Mutations in an antibody Fv against a fungal WLM domain protein

The target was a WLM domain-containing protein from Mortierellaceae, possibly a single domain of it: MSSTSSSLDLVSNFTCLTSKDNREEAMRLLKKVATMVRPIMKAHNWKVTTLAEFLTPGLLGMNTNRGWKIQLCLRYHNDENRFLPWEDILGTMLHELAHNIRGPHDAVFYKALDDLNDEYDKIVASGYTGEGFDAVGWCTGGDFGDEWD

The starting binder was an antibody Fv: VH: QVQLVQSGAEVKETGESLNISCKVSGNSLTDNDVSWVRQMPGNGLEWMGRIHIDASRTNYRPSFQGHVTISADKSTSTAYLQWRSLKASDTAMYYCARSGIVENPQGSSAETVDIWGQGTMVTVSS VL: EIVMTQSPLTLPVTPGAPASISCRSSQSLLASEYTSILDWYLQKPGQSPQLLIYLASLRLSGVPDRFSGSGSGTDFTLKISRVEAEDVGVYYCMQEIDDIDFGQGTRLEIK

Backbone model:
Amino acid sequence: MSSTSSSLDLVSNFTCLTSKDNREEAMRLLKKVATMVRPIMKAHNWKVTTLAEFLTPGLLGMNTNRGWKIQLCLRYHNDENRFLPWEDILGTMLHELAHNIRGPHDAVFYKALDDLNDEYDKIVASGYTGEGFDAVGWCTGGDFGDEWD
Amino acid sequence: QVQLVQSGAEVKETGESLNISCKVSGNSLTDNDVSWVRQMPGNGLEWMGRIHIDASRTNYRPSFQGHVTISADKSTSTAYLQWRSLKASDTAMYYCARSGIVENPQGSSAETVDIWGQGTMVTVSS
Amino acid sequence: EIVMTQSPLTLPVTPGAPASISCRSSQSLLASEYTSILDWYLQKPGQSPQLLIYLASLRLSGVPDRFSGSGSGTDFTLKISRVEAEDVGVYYCMQEIDDIDFGQGTRLEIK
Repeated sequence: MSSTSSSLDLVSNFTCLTSKDNREEAMRLLKKVATMVRPIMKAHNWKVTTLAEFLTPGLLGMNTNRGWKIQLCLRYHNDENRFLPWEDILGTMLHELAHNIRGPHDAVFYKALDDLNDEYDKIVASGYTGEGFDAVGWCTGGDFGDEWD
Repeated sequence: QVQLVQSGAEVKETGESLNISCKVSGNSLTDNDVSWVRQMPGNGLEWMGRIHIDASRTNYRPSFQGHVTISADKSTSTAYLQWRSLKASDTAMYYCARSGIVENPQGSSAETVDIWGQGTMVTVSS
Repeated sequence: EIVMTQSPLTLPVTPGAPASISCRSSQSLLASEYTSILDWYLQKPGQSPQLLIYLASLRLSGVPDRFSGSGSGTDFTLKISRVEAEDVGVYYCMQEIDDIDFGQGTRLEIK
């Protein structure tokens, strides 16, 4: 059972491990990741065909062919009913996006990764929560621009 | 249980067009990421390219780009390999193969090319 | 494109004897510090290829334990501890870290 529907135009498909429990939360985490990195992906003109969960020994993430598929470990290998901390999952995604810039793990790669981490930090510090529109837009939750003027 | 079922053998003449198919049947629980692989007579396996059936995105080996067209029909879960004008050198066995999730008893998973179609023999005579 | 080089290209083996097939890649296949994206396939006569080993060393369910894979980075080995008649065919290594490339194949023959 896979999900093909996405509200994000930069990630075409999301899949989780259908053999594992708590698949709804796994899917939610994948979509949350895509939402939170969307400003970075937009700024770099990046797209991902499939953002997928995997659970592979010794591997937290993988980026195949600069966004053909990005795979993220969401769970502890030795306790598949427990999800990794959000910060670790998001950090893995930024690591995999850095592979759009540089394949080998060398100084160029780590500079790219540092830059992406800085971009993310700025986005979060500006109040971005990933809920639909930006903080000044019309969405649920009460972040309404008139009160800021 | 997922299976890849390919269209039947073809005997063609040079200059003719051809469209062969690969249907993913059974309840797929993962992406339908299908590759085409050529095996010329007496030779090894050669990856030609792949398509994500649901996303309508393709990825060609550069040497095959422009020489074949890889396409899909999402509603039937079918991938296609098409030639506009066949050459005698196109005589080969053509396999489709799917990338899927394999799991071991310890619960670990990996994505790999795990399921292959039965092959479609294409013979092109001049 | 990653060049995958297998040796030997033809491997005659006495039934019951061990066999060893080498695969070398032109670039590292490491996706992490210790995980290489390298698979092994067997194509039996007249059949489609079938997966044996993934991630260099993990055996697909149902593959006999006489098959084992090892190696990392650029050098990989498939071993068969006791070759049986049903093992006849062509063995391919395959990388999937950057597109897909196969080795040339190693034809295993019983003698």

The site ran across several strands of the target and their adjoining loops. The VH loops faced N13, T18, T49, T50, W68 and K69, with CDR-H3 also reaching the loop from L55 to P57. VL lay against T56 to L59, M62 and N65. Binder residues are labelled VH or VL here and numbered sequentially along each chain, and unlabelled residues belong to the target.

All structures and outcomes were computed from predicted complexes, and none was measured. Each trial was compared with the baseline, the best design up to that point.

Trial 1 introduced VH I51P, which was predicted to weaken binding greatly. The isoleucine had only grazed W68, yet the variant could not be placed reliably on the target. Proline lacks a backbone NH and restricts the chain, so it may have distorted CDR-H2, where the neighbouring VH R50 and VH H52 both lay against W68.

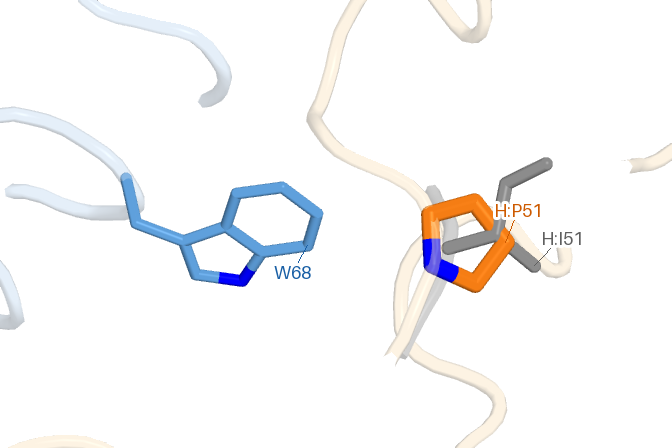
VH I51P laid onto the baseline pose near W68, with the old side chain in gray, the new one in orange and target residues in blue. Here and below, any dashes link polar atoms that lie close in one sampled model; the text goes by what most predictions agree on, which may be fewer bonds.

Trial 2 combined VH L29S, VH D31N and VL T35I, and scored about level with the baseline. The serine kept little of the leucine's contact with T18. The asparagine gave up hydrogen bonds to N13 and T50 and a salt bridge with K69, while the isoleucine stayed against L59 without the threonine's hydrogen bonds to the P57 and G58 backbone. VH E111 traded its salt bridge with K69 for a backbone hydrogen bond, and CDR-H3 gained contact with L17 and F54, which may have offset the losses. The mutations were not kept.

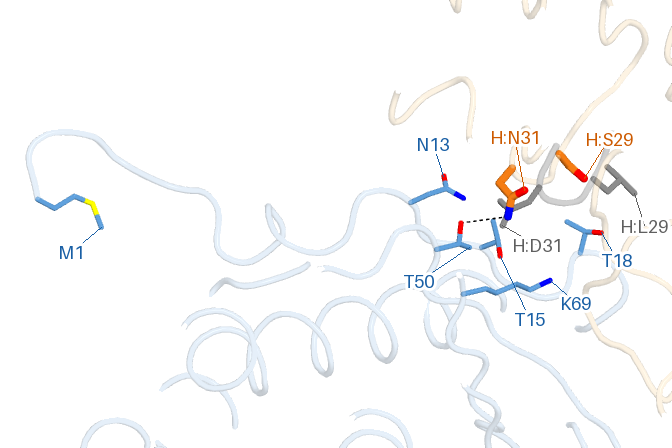
VH D31N and VH L29S, shown with N13, T15, T18, T50 and K69.

In trial 3, VL S32D made the modelled interaction stronger. The serine had hydrogen bonded to the G58 backbone, whereas the aspartate rested against L59. That exchange alone is no obvious gain, and the benefit may have come from small shifts elsewhere: VH S99 formed a hydrogen bond to K69, VH I101 met T18, and VH S109 met L17. This variant became the baseline.

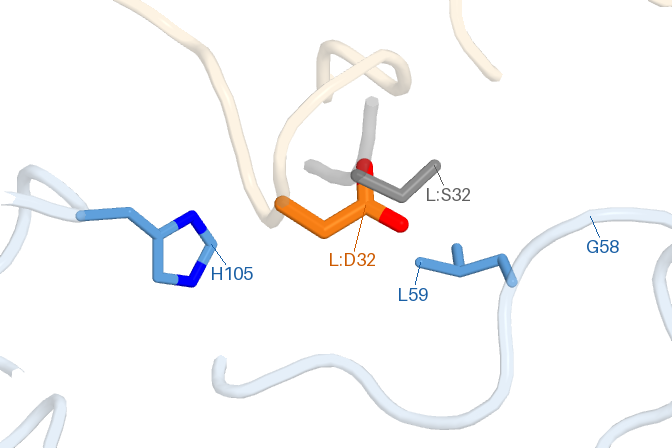
VL S32D, shown with G58, L59 and H105.

Trial 4 made VH L29I, VH R57K and VL I97T together, and scored far below the baseline. Beforehand, the leucine had touched T18, the arginine had lain along K47 and T49, and the isoleucine had shared a backbone hydrogen bond with N65. No dependable arrangement emerged for the variant, so the loss could not be traced to any one of these modest substitutions.

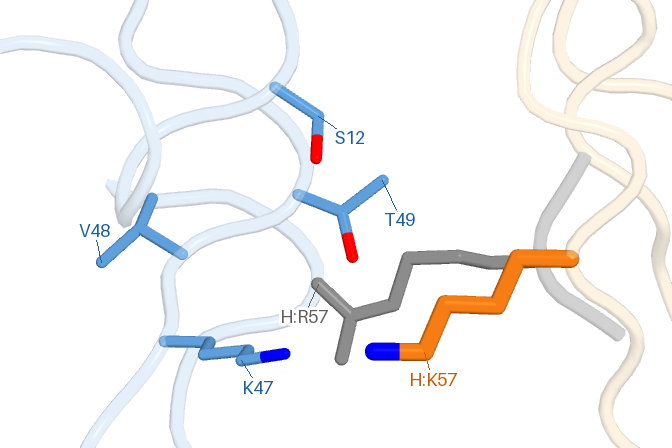
VH R57K laid onto the baseline pose, with S12, K47, V48 and T49.

Trial 5 paired VH D31N with VH I101E and was predicted to strengthen binding. The isoleucine had offered only nonpolar contact to L17 and T18. The glutamate stayed against L17 and hydrogen bonded to both the backbone and side chains of T18 and S19, as suits a carboxylate facing a loop rich in NH and hydroxyl groups. The asparagine left N13, T50 and K69 to settle against T15, and VH D33 took up a salt bridge with K69. VH S108 and VL L58 also reached T56. The glutamate's bonds offered a plausible explanation, although it was not tested alone. Both mutations were carried forward.

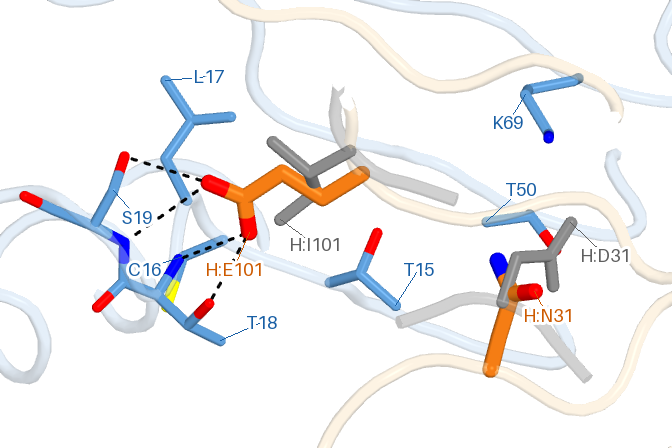
VH I101E and VH D31N, shown with T15, L17, T18, S19, T50 and K69.

In trial 6, VH A110W was expected to hurt severely. The alanine had sat against F54, and with tryptophan there the complex had no well-defined geometry. The much larger ring may have been hard to accommodate among this baseline's surrounding residues, but there were no trustworthy contacts to confirm that.

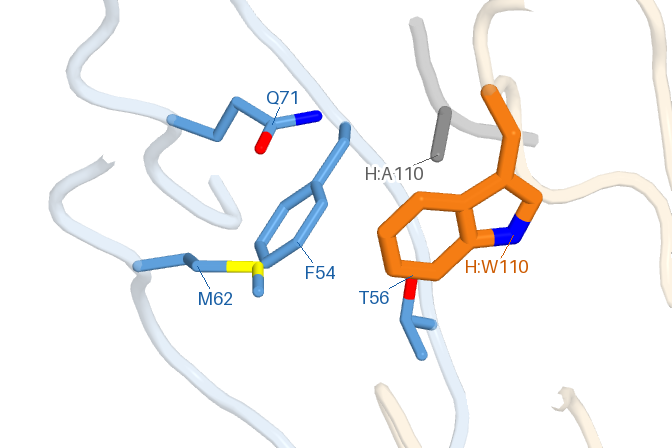
VH A110W, shown with F54, T56, M62 and Q71.

Trial 7 brought in VH N31D, VH R57K and VL D32S, and the modelled interaction got weaker. The restored aspartate regained its bonds to T50 and K69, but the restored serine only brushed G58, L59 and H105. The arginine had hydrogen bonded to S12 and T49 and touched K47, T49 and W68, while the lysine kept only W68. Contacts with T56 also loosened. Arginine's broad guanidinium group may suit this patch despite the nearby positive charge of K47, though the two reversions could equally have caused the decline.

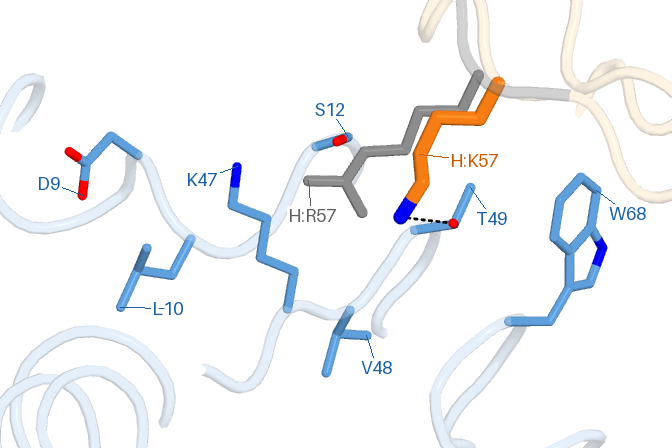
VH R57K, shown with S12, K47, T49 and W68.

Trial 8, with VH E111Q, VL T35F and VL L58P, scored below the baseline. The glutamate had hydrogen bonded to T15 and formed a salt bridge with K69. Neutral glutamine lost both, lying against Q71 and making backbone hydrogen bonds to K69 and Q71. VH D33 also lost its salt bridge with K69, although VL E96 formed one. The phenylalanine spread across T56, G58 and L59, while the proline gave up the leucine's contact with T56. The added aromatic surface apparently did not make up for the other changes.

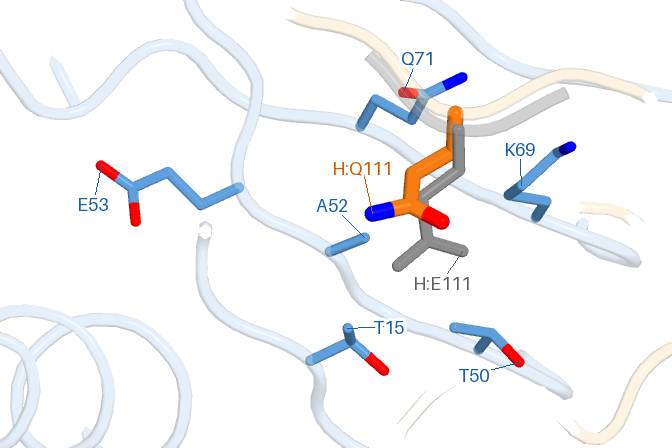
VH E111Q, shown with T15, T50, K69 and Q71.

In trial 9, VH T58K left predicted binding essentially unchanged. Threonine and lysine alike made only glancing contact with W68, so the new charge seemed to find no partner. VL L58 slipped away from T56 at no evident cost, and the baseline was retained.

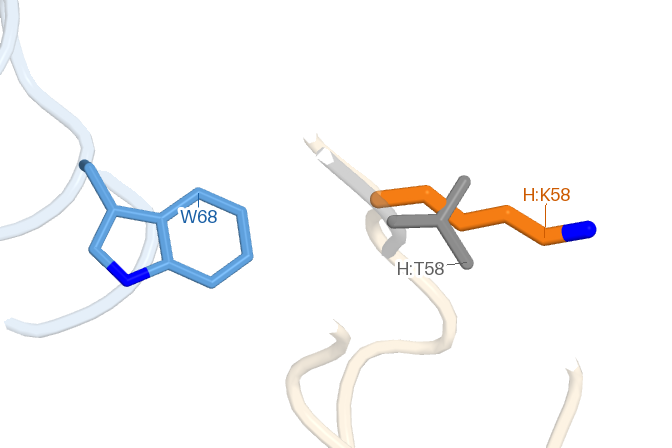
VH T58K, shown with W68.

Trial 10 combined VH R50L, VH S109Y and VL T35W, and was predicted to weaken binding sharply. The arginine had lain against W68 and the threonine against L59, while the serine had touched L17 and paired its backbone with that of L55. The variant's position on the target was uncertain. A ring may crowd the close backbone approach to L55, and leucine cannot offer tryptophan a cation as arginine can, but neither effect was isolated.

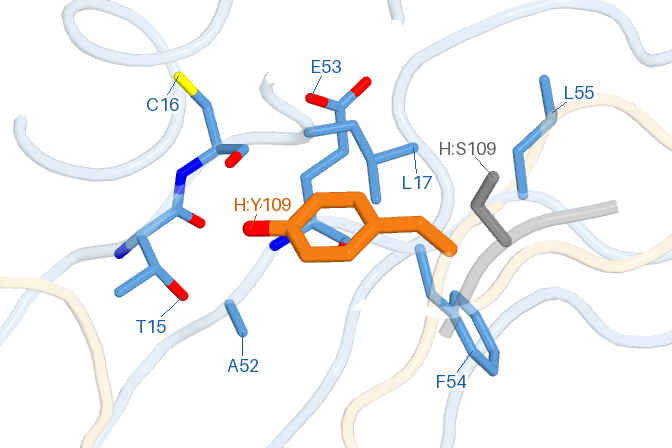
VH S109Y laid onto the baseline pose, with L17, F54 and L55.

Trial 11 tested VH I51V, which scored much the same as the baseline and was not kept. Valine, like isoleucine, scarcely reached W68, and the salt bridge between VH D33 and K69 disappeared without a clear penalty. Set beside the proline result, this suggested that the position mattered for the shape of CDR-H2, which another branched hydrophobic residue could preserve.

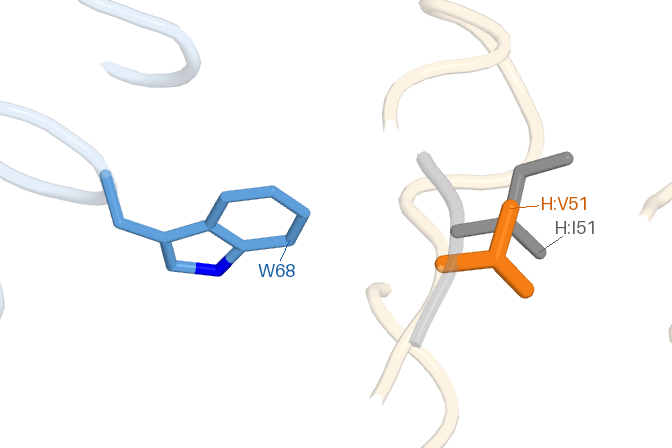
VH I51V, shown with W68.

In trial 12, VH S108N was expected neither to help nor to hurt. The serine had touched T56, and the longer asparagine reached P57 as well but formed no hydrogen bond. The extra contact seemed to be worth little, and the baseline stood.

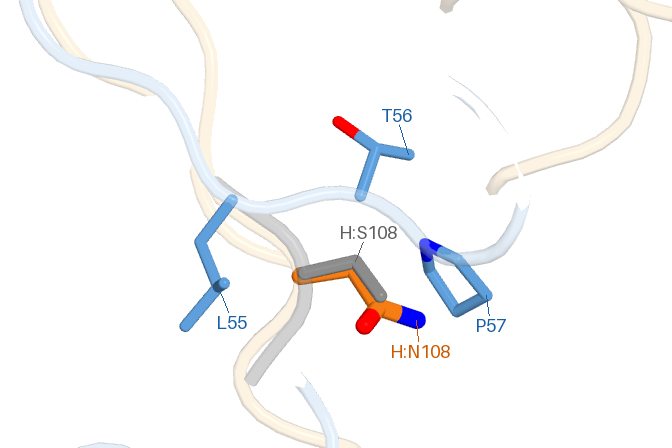
VH S108N, shown with L55, T56 and P57.

Trial 13 joined VH A110W with VL D32S and VL T35V, and scored above the baseline. Where alanine had reached only F54, tryptophan lay against F54, L59, M62 and Q71, a largely hydrophobic patch suited to a broad ring. The serine exchanged the aspartate's contact with L59 for a hydrogen bond to the G58 backbone, and the valine covered G58 as well as L59. VL I97 met M62, and VH R50 replaced VH N59 as a hydrogen-bond partner of N65. VH S109 gained a backbone hydrogen bond to T56, while VH S108 left T56 and VH D33 lost its salt bridge with K69.

The same tryptophan had scored far below the same baseline in trial 6, so its predicted effect depended on one or both VL mutations. These lay beside L59 too, and may have let the ring settle. All three mutations were carried forward.

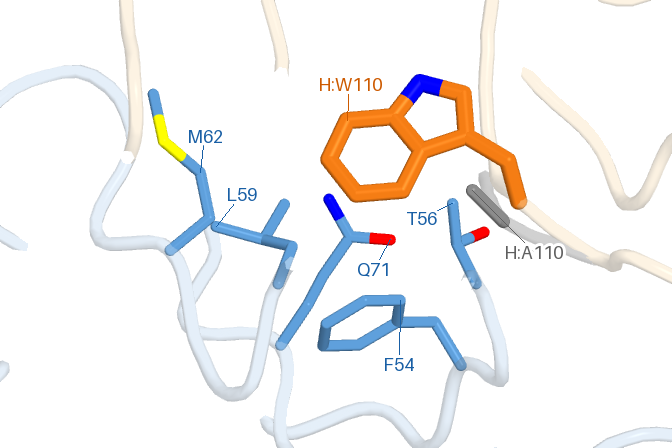
VH A110W, shown with F54, T56, L59, M62 and Q71.

Trial 14 made VH R50M, VH S109W and VL S32L, and the modelled interaction got much weaker. The arginine had engaged N65 and W68, VH S109 had made backbone hydrogen bonds to L55 and T56, and VL S32 had bonded to G58. No convincing complex was obtained. As in trial 10, the arginine was removed while VH S109 became aromatic, so the two effects could not be separated.

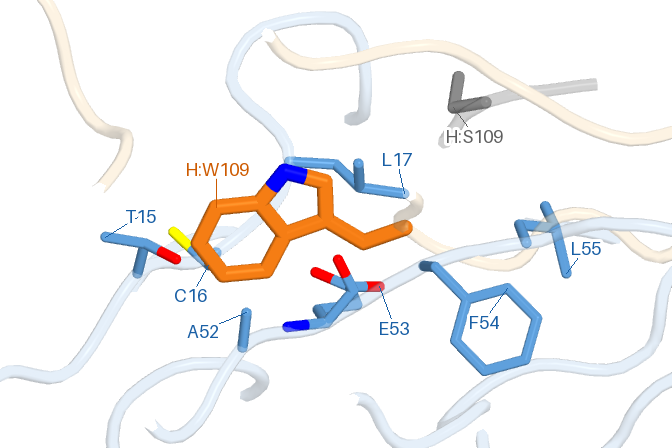
VH S109W laid onto the baseline pose, with L17, F54 and L55.

The best design overall came from trial 13. It carried VH D31N, VH I101E, VH A110W and VL T35V, with VL S32 back to its original identity. It scored far above the starting design and had a confidently predicted interface.

Its sequence was: VH: QVQLVQSGAEVKETGESLNISCKVSGNSLTNNDVSWVRQMPGNGLEWMGRIHIDASRTNYRPSFQGHVTISADKSTSTAYLQWRSLKASDTAMYYCARSGEVENPQGSSWETVDIWGQGTMVTVSS VL: EIVMTQSPLTLPVTPGAPASISCRSSQSLLASEYVSILDWYLQKPGQSPQLLIYLASLRLSGVPDRFSGSGSGTDFTLKISRVEAEDVGVYYCMQEIDDIDFGQGTRLEIK

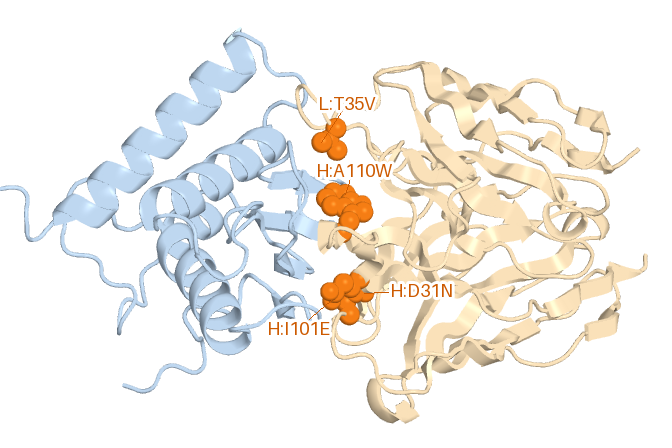
The whole final complex, with the target in pale blue, the binder in pale orange and side chains that differ from the start as orange spheres.

The predictions favored a binder that covered the target's hydrophobic surfaces and supplied polar partners around them. In CDR-H3, that meant a carboxylate at VH 101 for T18 and S19, another at VH 111 for T15 and K69, and a small residue at VH 109 beside the L55 backbone. A large aromatic residue at VH 110 suited F54, L59 and M62, but was favored only alongside serine at VL 32 and valine at VL 35. Around W68, T49 and N65, the favored designs kept VH D33, VH H52 and the arginines VH R50 and VH R57.

The predictions argued against proline at VH 51 and against adding the tryptophan alone. They also disfavored combinations that replaced either arginine, put a ring at VH 109 or neutralized VH E111, although those mutations were never tested singly. The substitutions tried at VH 58 and VH 108 made little predicted difference.